Engineer: The surface this antibody covers is made of parts of two helices and the loops and strand ends beside them, on a heavy-metal-associated domain-containing protein from a Gemmatimonadaceae bacterium.

The target sequence is MPRFVTVARIAGMRSVHCTRAVYTALASLEGVATVDVVIGQATIEHDGRATEPAIRGGVELAGYELLETSEERQRTLPLL

The starting Fv is VH: EVQLQQSGTVLARPGTSVKMSCKASGYTFTRRALHWVKQRPGQGLEWIGSIFPGVGLTNYKQKFKGKAKLTAVTSASTAYMEVNSLTNEDSAVYYCTRQSFPTLLDYWGQGTLVTVSA VL: DIQMTQTTSSLSASLGDRVTIGCRASQDIDDELNWYQQKPDGAVRLLIYYADELQSGVPSRFSGSGSGTHFSLTISNLEQEDIGTYFCHQHLELPWTFGSGTKLEIK

In silico complex, binder last:
Amino acid sequence: MPRFVTVARIAGMRSVHCTRAVYTALASLEGVATVDVVIGQATIEHDGRATEPAIRGGVELAGYELLETSEERQRTLPLL
Amino acid sequence: EVQLQQSGTVLARPGTSVKMSCKASGYTFTRRALHWVKQRPGQGLEWIGSIFPGVGLTNYKQKFKGKAKLTAVTSASTAYMEVNSLTNEDSAVYYCTRQSFPTLLDYWGQGTLVTVSA
Amino acid sequence: DIQMTQTTSSLSASLGDRVTIGCRASQDIDDELNWYQQKPDGAVRLLIYYADELQSGVPSRFSGSGSGTHFSLTISNLEQEDIGTYFCHQHLELPWTFGSGTKLEIK
Repeated sequence: MPRFVTVARIAGMRSVHCTRAVYTALASLEGVATVDVVIGQATIEHDGRATEPAIRGGVELAGYELLETSEERQRTLPLL
Repeated sequence: EVQLQQSGTVLARPGTSVKMSCKASGYTFTRRALHWVKQRPGQGLEWIGSIFPGVGLTNYKQKFKGKAKLTAVTSASTAYMEVNSLTNEDSAVYYCTRQSFPTLLDYWGQGTLVTVSA
Repeated sequence: DIQMTQTTSSLSASLGDRVTIGCRASQDIDDELNWYQQKPDGAVRLLIYYADELQSGVPSRFSGSGSGTHFSLTISNLEQEDIGTYFCHQHLELPWTFGSGTKLEIK
């Protein structure tokens, strides 16, 4: 199955407390494998079901604002 | 300008359900979370939960899971809350309010009074 | 859950007075604290966000201060229209919680 990586820019994250709230909200979305959150940004690995509207919903429900996303298809080389 | 117009007063019997509405205007309904807040007579404000109408995602305070149901009809820019199995404890004013950045709950509906009596 | 405490449930003051309403959080919430006014008819409006930022359209006699666990709302030069109940609200984490409110009356 194809894997995707979406980078989300997020407004309103003012401290490390915010990163845990954003992490929890995004990790609970369907199709999400991993989430890495820093102040202002989340990186989401998913199976394609974490669409921009779904990510926006999670971010909004956590009390923050989604500014933009960029999505790339992740390629994994089985052997180098 | 942003407006949230809520449905009118409800007189209900115990054990029944009530469905109230919150019609939004003045902003893009599907791109902002909308929250519901309960206030019992003479008491403070209690957060019930929220909905993101764009995809129908919801969050609830634990005590309201299964008690309140948040929905939205995006073509009508209208959010709904249904409260089931009504008891006297559900007699309250219910507010809808819009989330925005950086202010959070910057616009509030006028409230819907629900009175539950035998 | 983060508990928000407003120990003063009601307050009576005279026109022109300076009034301060307190709010305490059960844990550090940084500046993730808003203040709302509820008028006697039930209408609610936002006054202060991020502890000390004045919402557009709110008179400058309203001000907020604090961070961490101790917060206050100050109304200078009290006016008749300031009658109502004032609530603090933490938005650091869900479930969002409010103080029990402080009712302000003018004597």

How does it sit?

Analyst: Numbering sequentially along each chain, the heavy chain mainly covers target Pro53 through Glu65, while the light chain mainly meets target Arg14, Ser15 and His17. Every structure and every effect on binding here comes from computation, not experiment.

Engineer: Heavy Val55, in CDR-H2, rests against target Pro53. How would V55L change the interaction?

Analyst: It is predicted to weaken it greatly, leaving no reliable pose. Leucine reaches farther than valine and may not fit against the rigid proline. The starting Fv remains the working design.

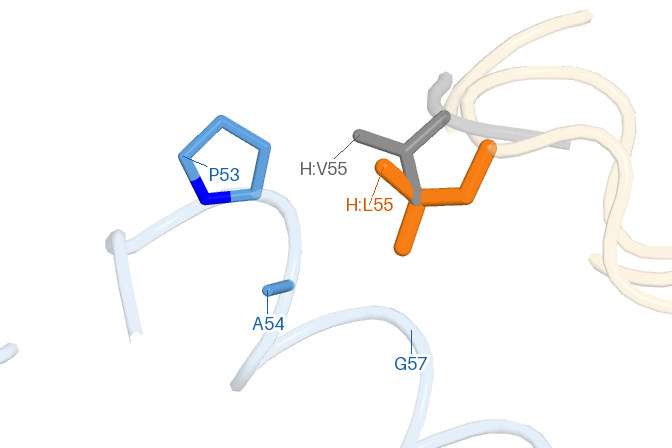
Heavy V55L near target Pro53, Ala54 and Gly57, with the old side chain gray, the new one orange and target residues blue. Each close-up shows one of several predicted models, with close polar atoms joined by dashes; the text counts only contacts that most of the models share.

Engineer: Heavy Phe52 lies across target Arg56, Gly57, Glu60 and Leu61, and light Tyr50 leans on target Arg14. Is heavy F52R + light Y50W predicted to strengthen or weaken binding?

Analyst: To weaken it sharply, with no convincing placement. Arginine puts positive charge near target Arg56, and tryptophan needs more room than tyrosine. Either could be responsible.

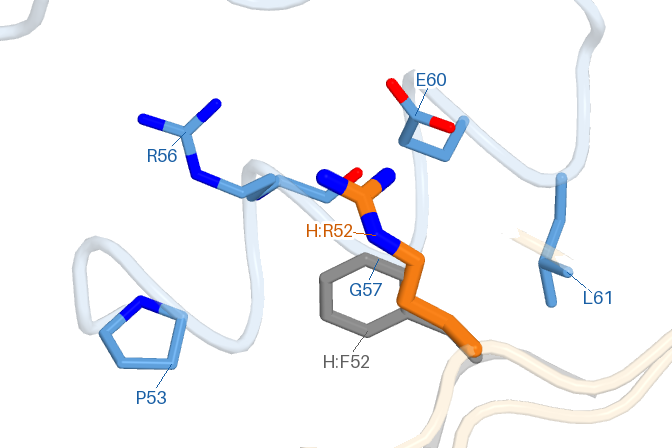
Heavy F52R, laid onto the earlier pose, with target Arg56, Gly57, Glu60 and Leu61.

Engineer: Heavy Gln99, in CDR-H3, hydrogen-bonds to target Glu60, including its backbone, and touches target Gly63. Light Glu93, in CDR-L3, has no lasting contact. Should I expect heavy Q99R + light E93F to boost binding?

Analyst: Yes, a boost is predicted, and this variant becomes the working design. Heavy Arg99 forms a salt bridge with target Glu60, and both packs against and hydrogen-bonds to target Gly63 and Tyr64, bonding through their backbones. Light Phe93 settles against target His17, Arg20 and Ala21. Light Asp30 also gains packing on target His17, and light Leu92 on target Cys18. A long hydrogen-bond donor suits the exposed backbone, and a ring can cover the helix face, but their contributions can't be separated.

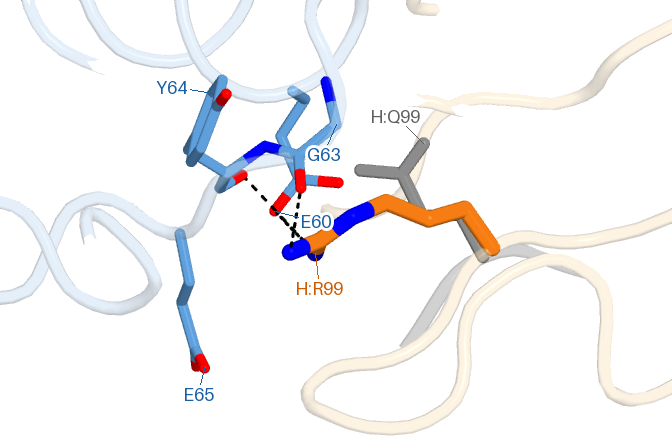
Heavy Q99R with target Glu60, Gly63, Tyr64 and Glu65.

Engineer: Light Glu32 grazes target Gly12, Arg14 and Cys18, while light Leu94 just reaches target Leu61 and Ala62. Does light E32D + L94G improve binding?

Analyst: No, predicted binding is far worse, and the pose becomes uncertain. Such faint contacts don't explain that. Aspartate's shorter reach or glycine's loosening of CDR-L3 might.

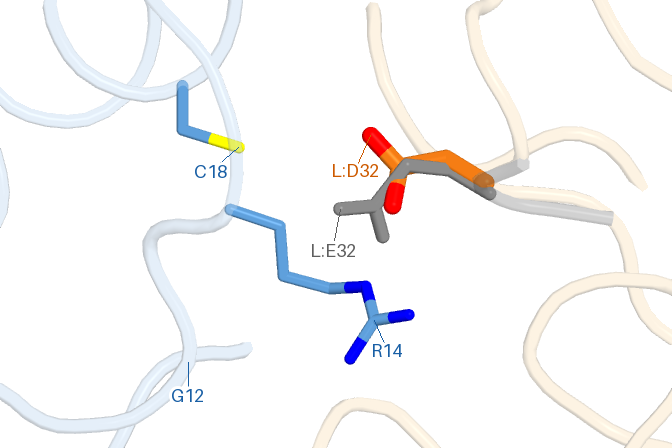
Light E32D, laid onto the earlier pose, with target Gly12, Arg14 and Cys18.

Engineer: Heavy Arg32, in CDR-H1, forms salt bridges with target Glu60 and Glu65. Is R32H a good or bad idea for binding?

Analyst: Bad, by the prediction: binding drops steeply and no dependable pose emerges. Histidine is shorter and mostly uncharged, so it probably can't pair with both carboxylates.

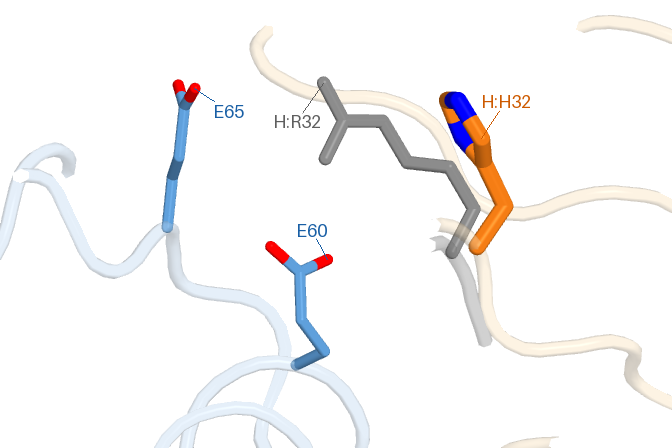
Heavy R32H with target Glu60 and Glu65.

Engineer: Light Leu92 sits against target His17 and Cys18, and light Leu94 skims target Leu61 and Ala62. If I order light L92I + L94G, should it bind better or worse than the working design?

Analyst: Much worse in the model, which can't place it with confidence. Isoleucine branches next to the backbone and may fit poorly. Both variants containing L94G fare badly, which makes the glycine a suspect, though neither isolates it.

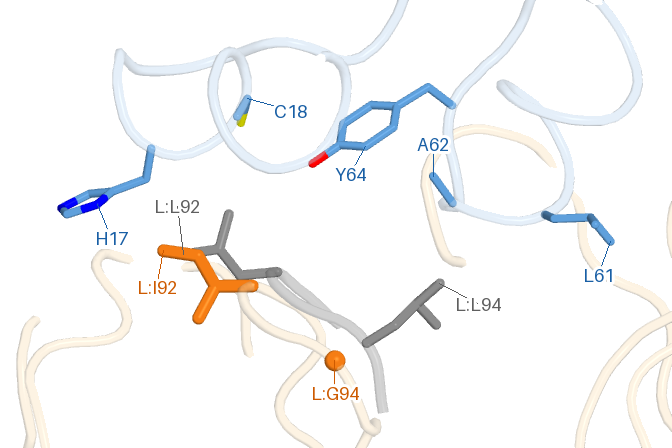
Light L92I + L94G, laid onto the earlier pose, with target His17, Cys18, Leu61 and Ala62.

Engineer: Heavy His35 only brushes target Leu61. What would H35G do to the interaction?

Analyst: Predicted binding hardly changes, so the working design stays. The glycine makes no stable contact. Heavy Asn59 gains packing and a backbone hydrogen bond with target Leu61, and heavy Arg99 bonds to the backbone of target Glu60. Meanwhile heavy Ala33 loses its bond to that glutamate, light Asp30 its packing on target His17, and light Phe93 its contact with target Ala21. The changes seem to cancel.

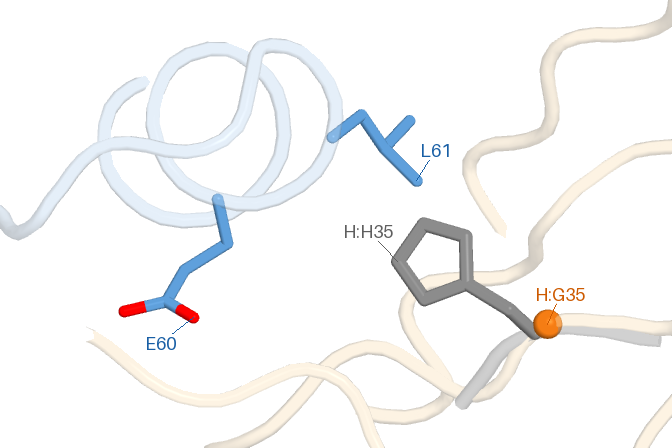
Heavy H35G with target Glu60 and Leu61.

Engineer: Heavy Arg31 sits near the like charge of target Arg56. Heavy Ala33 nestles against target Glu60 and Leu61, with its backbone hydrogen-bonded to the glutamate. Would heavy R31Q + A33W strengthen or weaken binding?

Analyst: It is predicted to weaken it severely, with no trustworthy pose. Glutamine should ease the repulsion, so crowding by tryptophan seems the likelier cause, but the pair can't establish that.

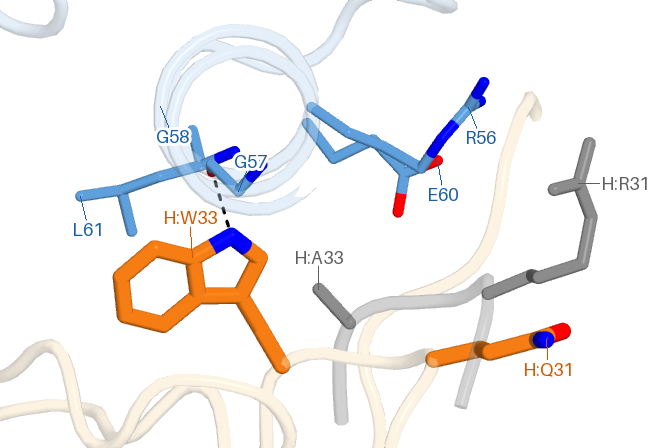
Heavy R31Q + A33W with target Arg56, Gly57, Glu60 and Leu61.

Engineer: Take heavy Arg31 again, beside target Arg56, with light Leu92, which covers target His17 and Cys18. Can I expect a boost from heavy R31E + light L92S?

Analyst: No, expect a decline. Heavy Glu31 forms no salt bridge with target Arg56 and merely grazes target Glu60. Light Ser92 only skims target His17 and Tyr64. Light Asp30 loses its packing on target His17, and light Phe93 on target Ala21, although heavy Val55 picks up target Ala54 and heavy Leu57 reaches target Leu29. Thinner light-chain packing may be the cost, but the new acid could contribute too.

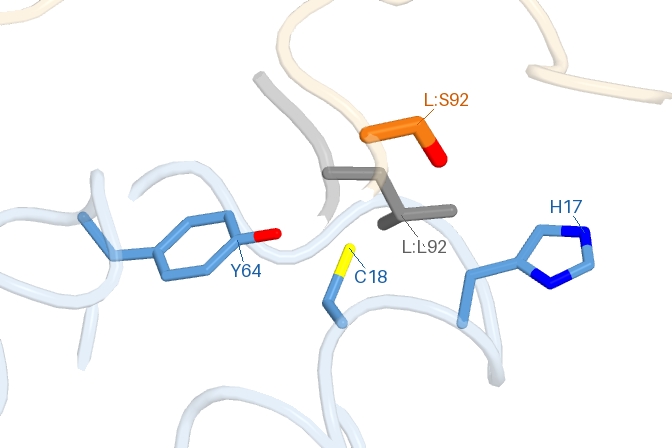
Light L92S with target His17, Cys18 and Tyr64.

Engineer: Heavy Ala33 fits against target Glu60 and Leu61. Does A33I on its own improve binding?

Analyst: No, it makes predicted binding far worse, with no settled pose. The backbone here comes close enough to bond to target Glu60, which probably leaves little space for a branched side chain.

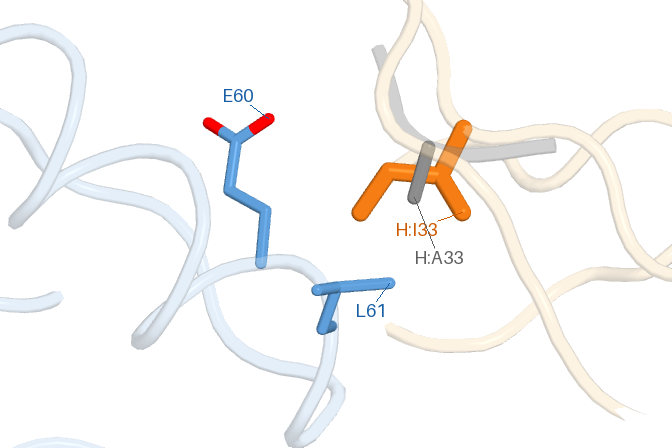
Heavy A33I with target Glu60 and Leu61.

Engineer: Heavy Phe52 spans the target helix from Arg56 to Leu61. F52S: good idea or bad?

Analyst: Bad; computed binding plunges and the placement is unreliable. Target Gly57 has no side chain, leaving a flat patch that suits a ring. Serine is probably too small and polar to cover it.

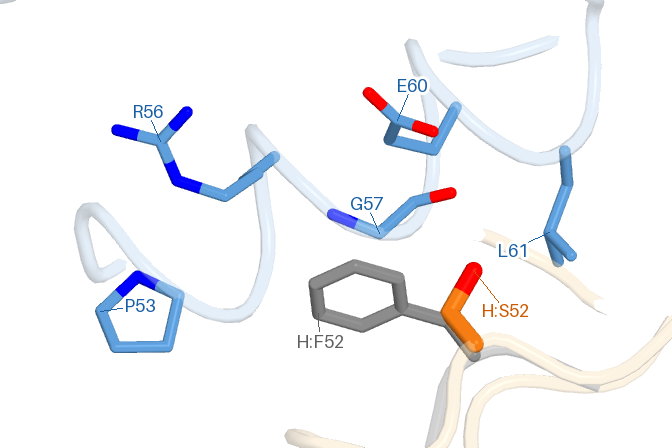
Heavy F52S, laid onto the earlier pose, with target Arg56, Gly57, Glu60 and Leu61.

Engineer: I'm weighing heavy A33D, at the alanine tucked against target Glu60 and Leu61. Better or worse than the working design?

Analyst: Far worse in the prediction, again without a credible pose. Aspartate puts an acid beside target Glu60. Since isoleucine also fares badly, limited room may be the shared problem, with repulsion added here.

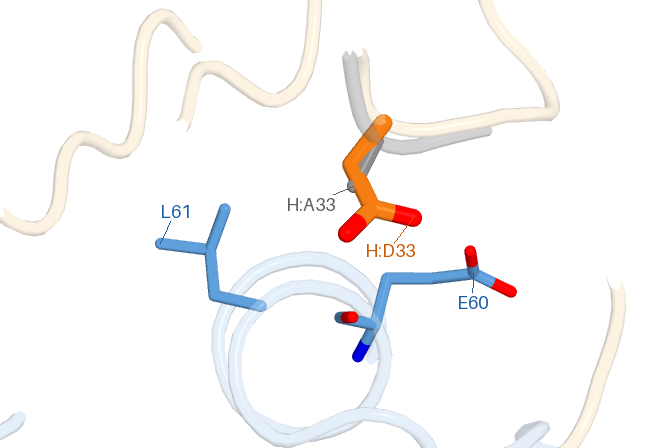
Heavy A33D with target Glu60 and Leu61.

Engineer: How would heavy R32Y change things, given that the arginine bridges target Glu60 and Glu65?

Analyst: It would weaken predicted binding greatly, leaving the pose unresolved. Tyrosine offers length and a hydrogen-bond donor but no positive charge. Together with the histidine result, that suggests these glutamates need a long, charged partner.

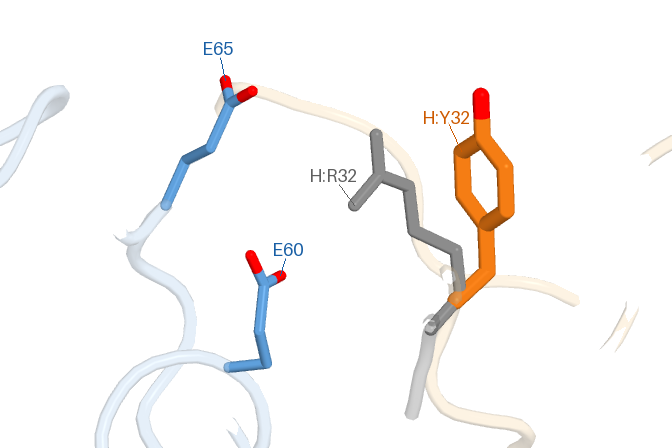
Heavy R32Y with target Glu60 and Glu65.

Engineer: Light Trp96, in CDR-L3, presses on target Gly63. Is W96A predicted to strengthen or weaken binding?

Analyst: To weaken it. Alanine keeps no steady contact. Heavy Leu57 also comes off target Leu61, light Leu92 off target Cys18, and light Asp30 loses its packing on target His17, while heavy Val55 gains target Ala54. The large ring seems both to cover the glycine and to help seat the two chains.

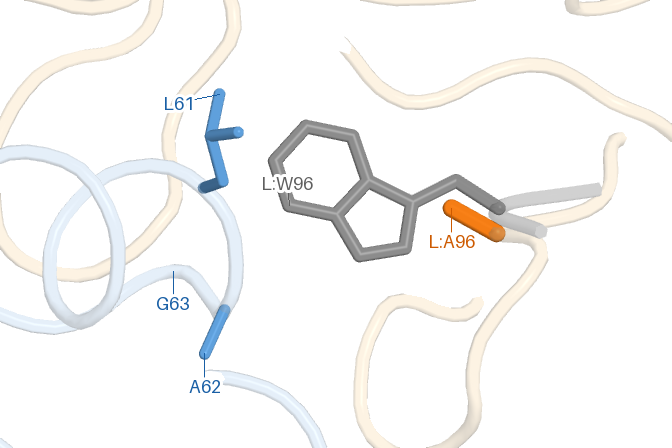
Light W96A with target Leu61, Ala62 and Gly63.

Engineer: Heavy Leu104, in CDR-H3, makes only glancing contact with target Gly63. Should I expect L104G to boost binding?

Analyst: Yes, a boost is predicted, and it joins the working design. The contacts don't explain why. The glycine has no lasting target contact, heavy Arg99 loses its salt bridge to target Glu60 and its packing on target Tyr64, and heavy Arg32 now lies near the like charge of target Arg56. Perhaps removing the side chain lets CDR-H3 settle with less strain.

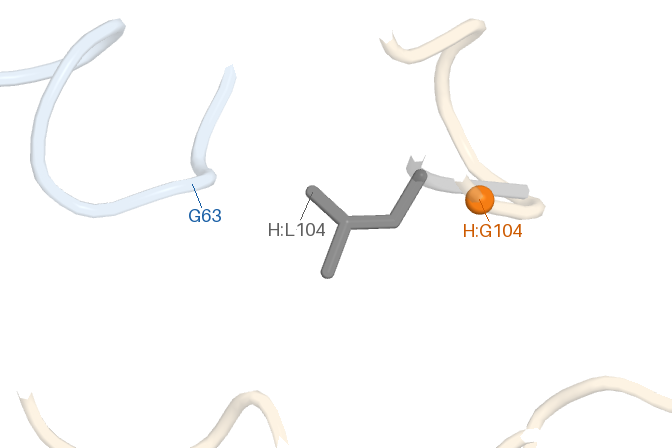
Heavy L104G with target Gly63.

Engineer: Heavy Phe52 covers target Arg56, Gly57, Glu60 and Leu61, while light Asp28 just reaches target His17. Does heavy F52L + light D28N improve binding?

Analyst: No, modelled binding is far worse, with no pose to rely on. Leucine is hydrophobic but lacks a flat face, which fits the poor results whenever this ring is removed. Light D28N may share the blame.

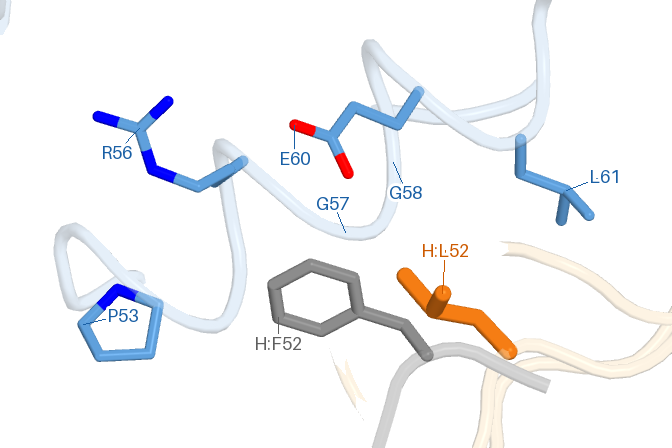
Heavy F52L with target Arg56, Gly57, Glu60 and Leu61.

Engineer: Which design comes out best overall?

Analyst: The one with heavy Q99R + heavy L104G + light E93F. It is predicted to bind far better than the start, though its modelled interface is only moderately confident.

Its sequence is VH: EVQLQQSGTVLARPGTSVKMSCKASGYTFTRRALHWVKQRPGQGLEWIGSIFPGVGLTNYKQKFKGKAKLTAVTSASTAYMEVNSLTNEDSAVYYCTRRSFPTGLDYWGQGTLVTVSA VL: DIQMTQTTSSLSASLGDRVTIGCRASQDIDDELNWYQQKPDGAVRLLIYYADELQSGVPSRFSGSGSGTHFSLTISNLEQEDIGTYFCHQHLFLPWTFGSGTKLEIK

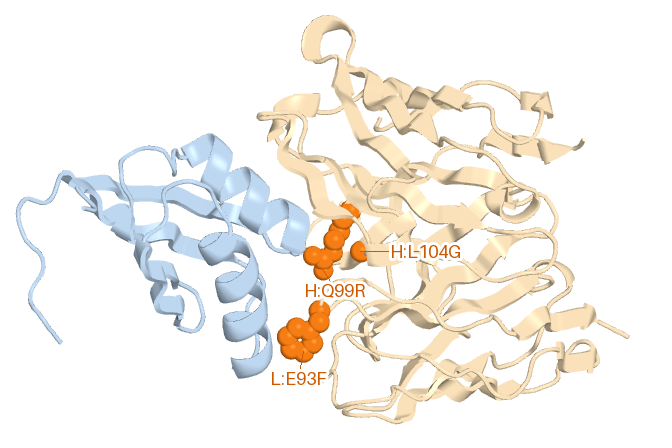
The whole final complex, target pale blue and binder pale orange, with side chains that differ from the start as orange spheres.

Engineer: So what does this target want from a binder?

Analyst: The predictions favor a long positive side chain at heavy 32 for target Glu60 and Glu65, a tiny one at heavy 33, a flat ring at heavy 52 over target Gly57, and compact valine at heavy 55 against target Pro53. Around target Gly63, they favor tryptophan at light 96 and glycine at heavy 104. Arginine at heavy 99, bonding to that target backbone, and phenylalanine at light 93, against target His17 and Ala21, are supported as a pair. Leucine at light 92 looks worth keeping, though it never changes alone.

They argue against bulk or an acid at heavy 33, losing the charge at heavy 32, and stripping the rings from heavy 52 or light 96. Faint contact is a poor guide to what can go: glycine is predicted to be neutral at heavy 35 and helpful at heavy 104, yet both variants with glycine at light 94 fare far worse.